Scientist: The target is a DUF3903 domain-containing protein from Bacillaceae.

Target sequence: MKQYIFTFSTHHQQPVIWEEAIIADGMMDACIKAKKLCRQYEREKQIPIRIQYKGVRYCNEDIA

Starting minibinder: PSLKELKKMLDNLKAEDDIGKMALFGGIDNYLLRIMRKTGSKALKKVSEEFARVFFAWAIDPSSVSFASIRKISKKALNVLEREEAKQ

All structures and outcomes here are computed predictions, not measurements.

I'm worried that R53Q in the binder might wreck binding. Should I be?

Colleague: No, it is predicted to enhance it. On the binder's third helix, both arginine and glutamine rest against target Tyr53 and hydrogen-bond to the backbone of target Lys54. The substitution removes a positive charge, but the contacts don't explain the gain. This mutant becomes the working design, on which substitutions are made and against which they are judged.

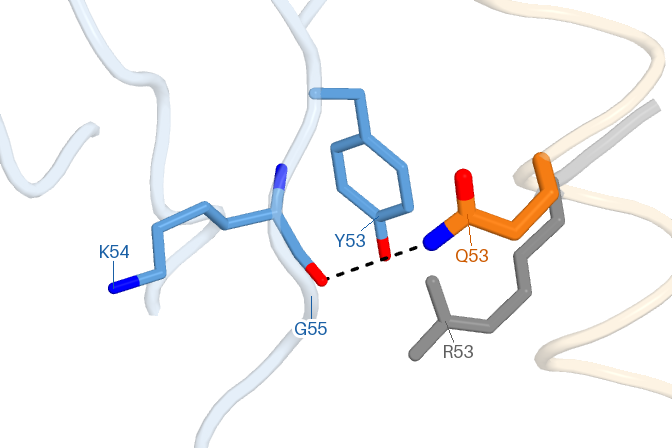
R53Q near target Tyr53, Lys54 and Gly55, with the old side chain gray, the new one orange and target residues blue. Only one of the repeated predictions is pictured each time, with dashes for its possible hydrogen bonds; the text goes by what most predictions agree on, which may be fewer bonds.

Scientist: True or false: A59V would favor binding.

Colleague: False; predicted binding is about the same, so Ala59 stays. Its backbone, in helix 3, hydrogen-bonds to target Lys35, whereas valine only grazes target Cys31 and Lys35. Binder Leu33 and Ala52 pick up contacts with target Gly26 and Met27, respectively, for no net benefit.

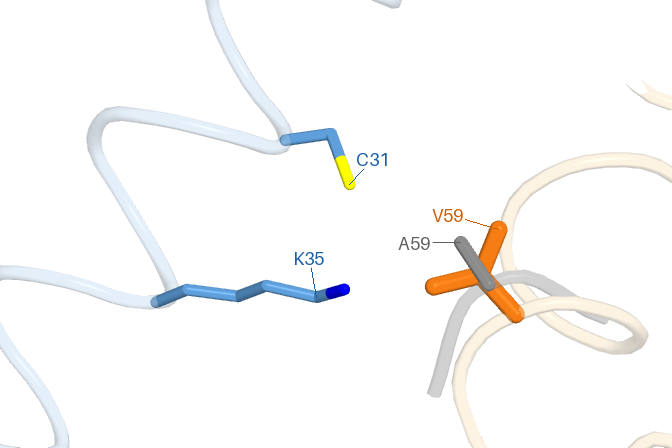
A59V beside target Cys31 and Lys35.

Scientist: Summarize what E49V does to binding.

Colleague: Sharply reduced binding is predicted. Binder Glu49, in helix 3, hydrogen-bonds to Tyr53 on a target strand. Valine's side chain cannot do that and suits helices poorly. Either could matter, but the mutant can't be placed reliably on the target.

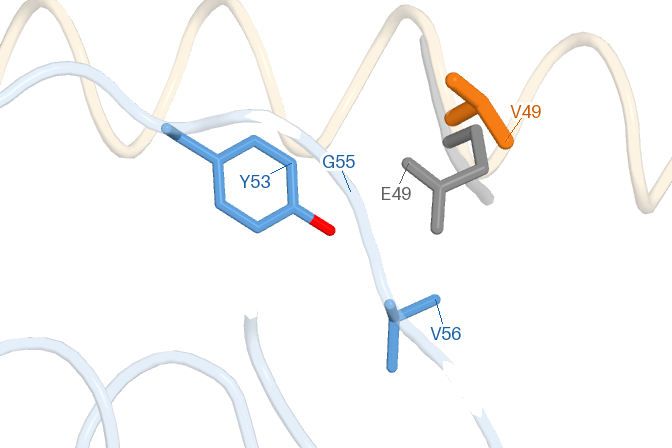
E49V beside target Tyr53, Gly55 and Val56.

Scientist: Is E49A likely to make the binder stickier?

Colleague: No, it is predicted to be less sticky. Alanine gives up the bond to target Tyr53 and finds no lasting contact of its own. Since alanine favors helices, the lost interaction is the likelier cause.

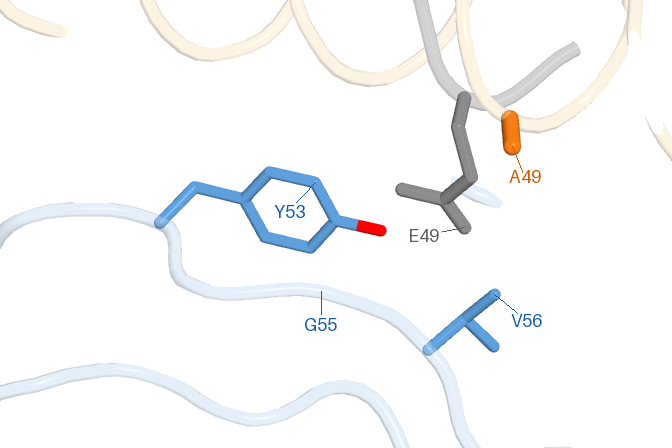
E49A beside target Tyr53, Gly55 and Val56.

Scientist: Should I expect F55L to leave binding intact, or change it?

Colleague: Expect a large change for the worse. Binder Phe55, in helix 3, lies against Met27, Met28 and Cys31 on a target helix. Leucine is also hydrophobic, but may be too small to cover this sulfur-rich patch as a ring does. The mutant has no dependable bound structure to confirm that.

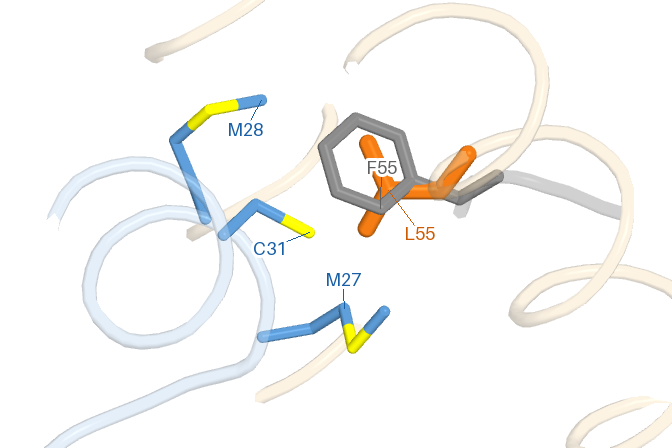
F55L beside target Met27, Met28 and Cys31.

Scientist: Does F25S leave binding unchanged?

Colleague: No, predicted binding falls steeply. Binder Phe25, in helix 2, presses on target Met27, while small, polar serine only skims Met27 and Met28. Binder Phe55 also loses target Met28 and Cys31, and binder Gln53 loses its hydrogen bond. New contacts appear, including a salt bridge from binder Asp29 to target Lys2, which suggests the binder shifts into a poorer fit without the ring.

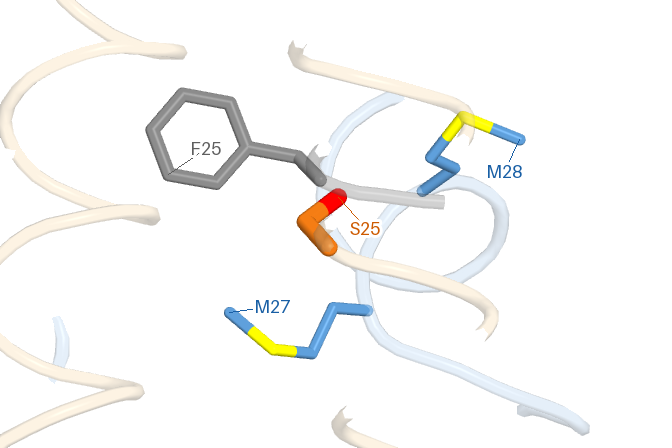
F25S beside target Met27 and Met28.

Scientist: I'm worried I60L might wreck binding. Should I be?

Colleague: No, it seems to leave predicted binding alone. Binder Ile60, in helix 3, meets Ile51 on a target strand. Leucine, similarly sized and hydrophobic, keeps that contact and also reaches target Lys35 without a clear payoff. Ile60 stays.

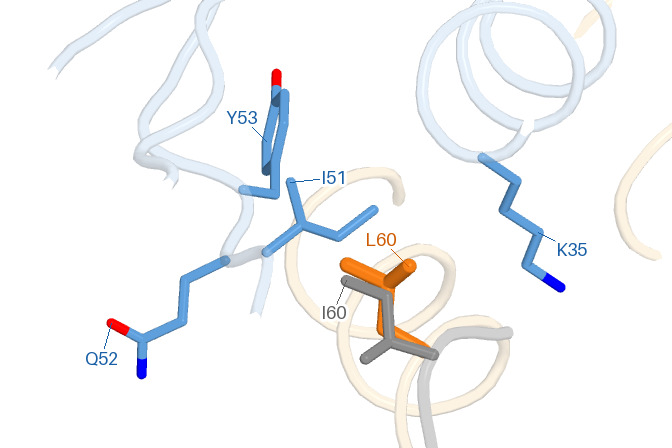
I60L beside target Lys35, Ile51, Gln52 and Tyr53.

Scientist: True or false: K45E would favor binding.

Colleague: False; modelled binding is essentially unaffected. Binder Lys45, in helix 3, forms a salt bridge with target Glu61, while glutamate merely brushes target Tyr58. Even reversing the charge is tolerated, so that bridge probably contributes little. The working design keeps lysine.

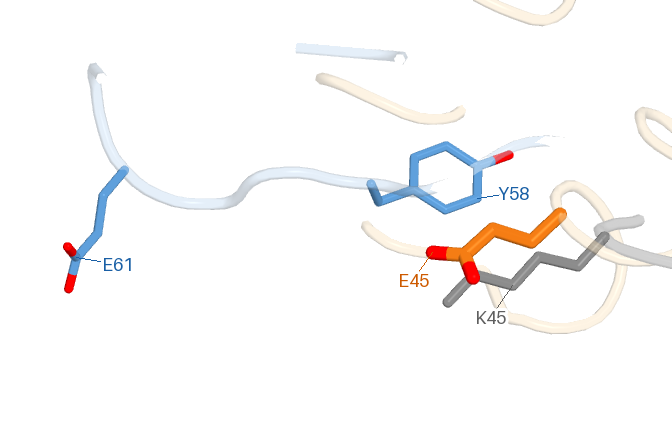
K45E beside target Tyr58 and Glu61.

Scientist: Sum up the effect of I60S.

Colleague: Reduced binding, by prediction. Serine hardly reaches target Ile51, which isoleucine sits against, and binder Ala59 loses its backbone bond to target Lys35. A new contact between binder Leu33 and target Asp25 doesn't compensate. Position 60 appears to need hydrophobic bulk.

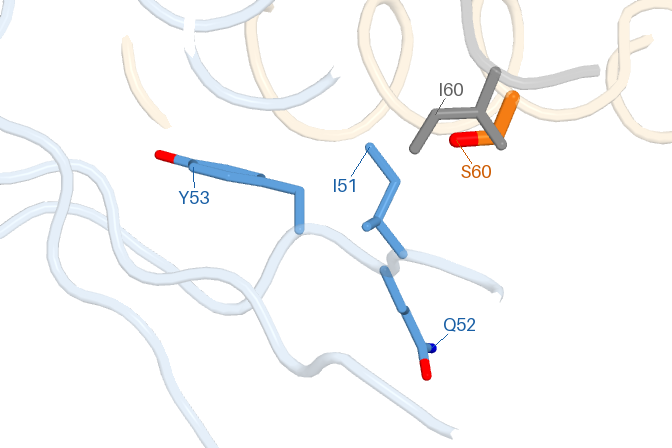
I60S beside target Ile51, Gln52 and Tyr53.

Scientist: Is E49F likely to make the binder stickier?

Colleague: No, it is expected to be far less sticky. The ring lies against target Tyr53 and Gly55, but glutamate's hydrogen bond is gone, as is binder Gln53's bond to the target Lys54 backbone. With valine and alanine also losing ground, nonpolar contact seems a poor replacement for glutamate here.

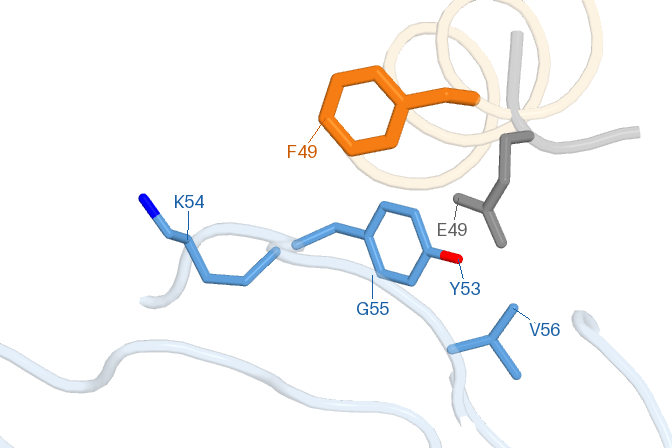
E49F beside target Tyr53, Lys54, Gly55 and Val56.

Scientist: Would D29M leave binding intact, or change it?

Colleague: The prediction is a change much for the worse. Binder Asp29, in helix 2, touches target Met27 and hydrogen-bonds to its backbone where a target helix begins. Aspartate suits the exposed backbone NH groups at such sites, and methionine is a poor acceptor. That may explain the loss, though the mutant's placement is uncertain.

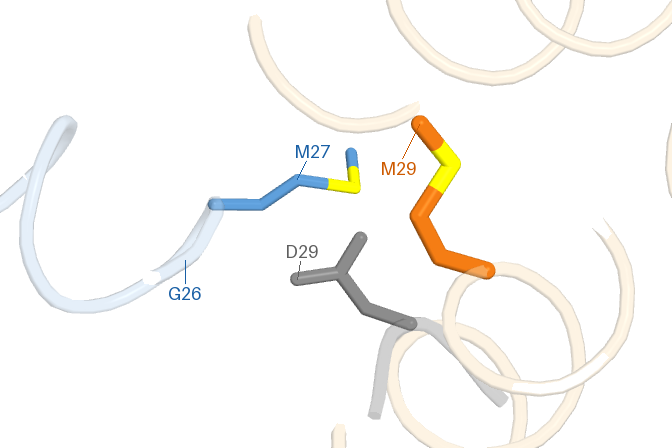
D29M beside target Gly26 and Met27.

Scientist: Does G26L leave binding unchanged?

Colleague: No, computed binding drops greatly. The binder's Gly26, in helix 2, makes only glancing contact with target Met28, and so does leucine. The contacts don't account for the drop; perhaps there is no room for a bulky side chain.

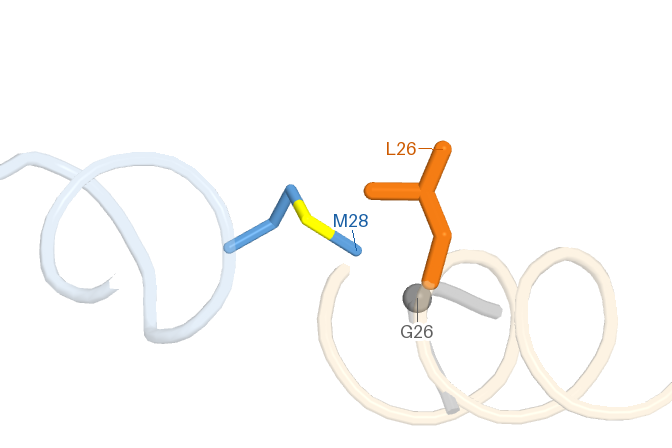
G26L beside target Met28.

Scientist: Should I worry that L33N might wreck binding?

Colleague: No, it is predicted to improve it. Binder Leu33, in helix 2, only skirts target Lys2, Asp25 and Gly26, whereas asparagine hydrogen-bonds to Lys2. A polar amide plausibly suits this charged neighborhood better than a greasy side chain. L33N joins R53Q in the working design.

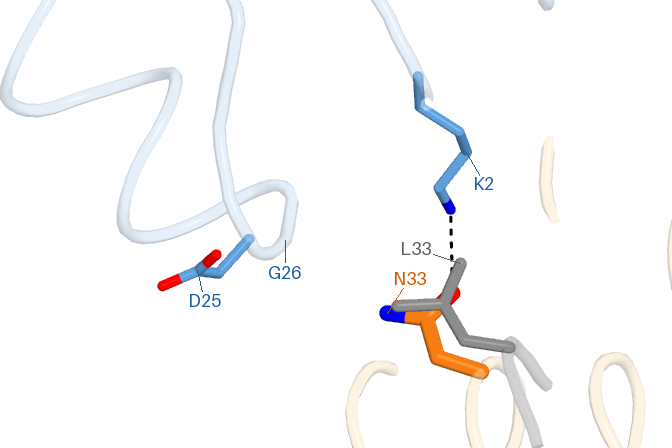
L33N beside target Lys2, Asp25 and Gly26.

Scientist: True or false: relative to that design, I60F would favor binding.

Colleague: True, according to the prediction. Here binder Ile60 contacts target Ile51 and Gln52. Phenylalanine keeps Ile51 and trades Gln52 for target Phe6 and Lys35, while binder Glu49 gains contact with target Val56. Leucine reaches Lys35 without benefit, so the aromatic contact with Phe6 may be what counts. I60F is carried forward.

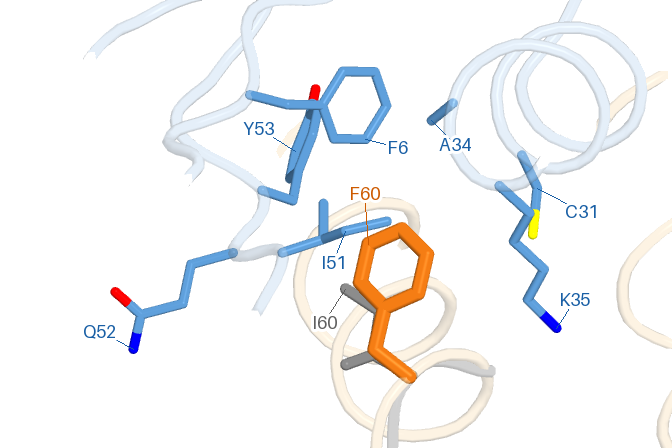
I60F among target residues including Phe6, Lys35, Ile51 and Gln52.

Scientist: Summarize the consequence of F51H.

Colleague: Predicted binding is roughly unaltered. In binder helix 3, histidine leans on target Met27 just as Phe51 does, although binder Glu49 loses its contact with target Val56. A more polar ring seems acceptable here, but Phe51 stays.

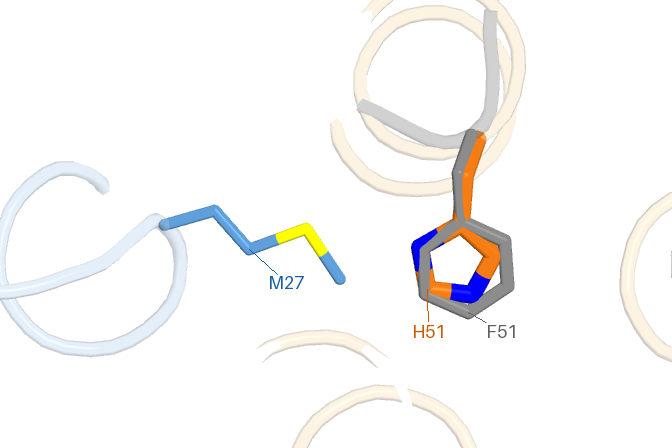
F51H beside target Met27.

Scientist: Is Q53R likely to make the binder stickier?

Colleague: No, expect little change. Both residues contact target Tyr53 and bond to the target Lys54 backbone. Glutamine's earlier advantage doesn't show alongside L33N+I60F, so it may depend on context. Gln53 stays.

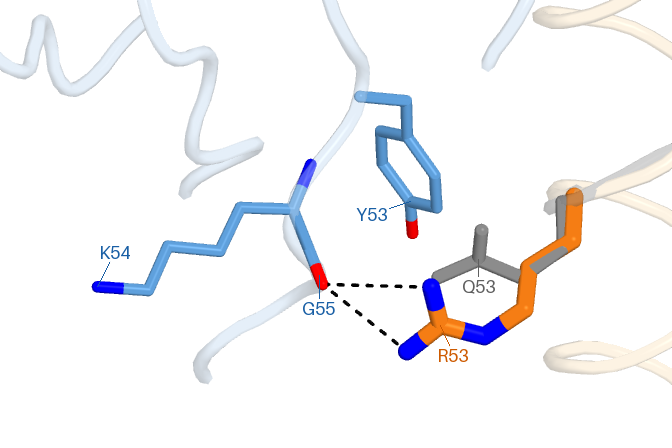
Q53R beside target Tyr53, Lys54 and Gly55.

Scientist: Which design comes out best overall?

Colleague: R53Q+L33N+I60F, which is predicted to bind far better than the start and has a confidently modelled interface.

Its sequence: PSLKELKKMLDNLKAEDDIGKMALFGGIDNYLNRIMRKTGSKALKKVSEEFAQVFFAWAFDPSSVSFASIRKISKKALNVLEREEAKQ

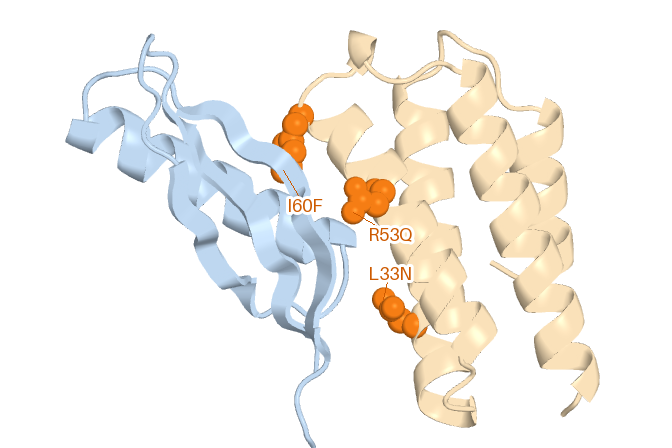
The final complex, with the target pale blue, the binder pale orange and the side chains changed by R53Q+L33N+I60F as orange spheres.

Scientist: So what does this target want from a binder?

Colleague: The predictions favor a hydrophobic, largely aromatic face around target Met27, Met28 and Cys31, supplied by binder Met22, Phe25, Phe51, Phe55 and Phe56. Phe56 also reaches target Tyr4, Phe6, Ala30 and Tyr53, though no mutant tests it or Met22. Binder position 60 does best with a large hydrophobic ring spanning target Phe6, Lys35 and Ile51.

Around that core they favor polar binder residues: Asp29 for the target Met27 backbone, Asn33 for target Lys2, and glutamine or arginine at 53 for the target Lys54 backbone. Binder Glu49 beats every replacement tried, although in the final model it rests on target Val56 rather than bonding to Tyr53.

The binder tolerates charge reversal at 45 and histidine at 51. The predictions argue against shrinking the rings at 25 or 55, placing serine at 60, adding bulk at 26, or making 29 or 49 hydrophobic.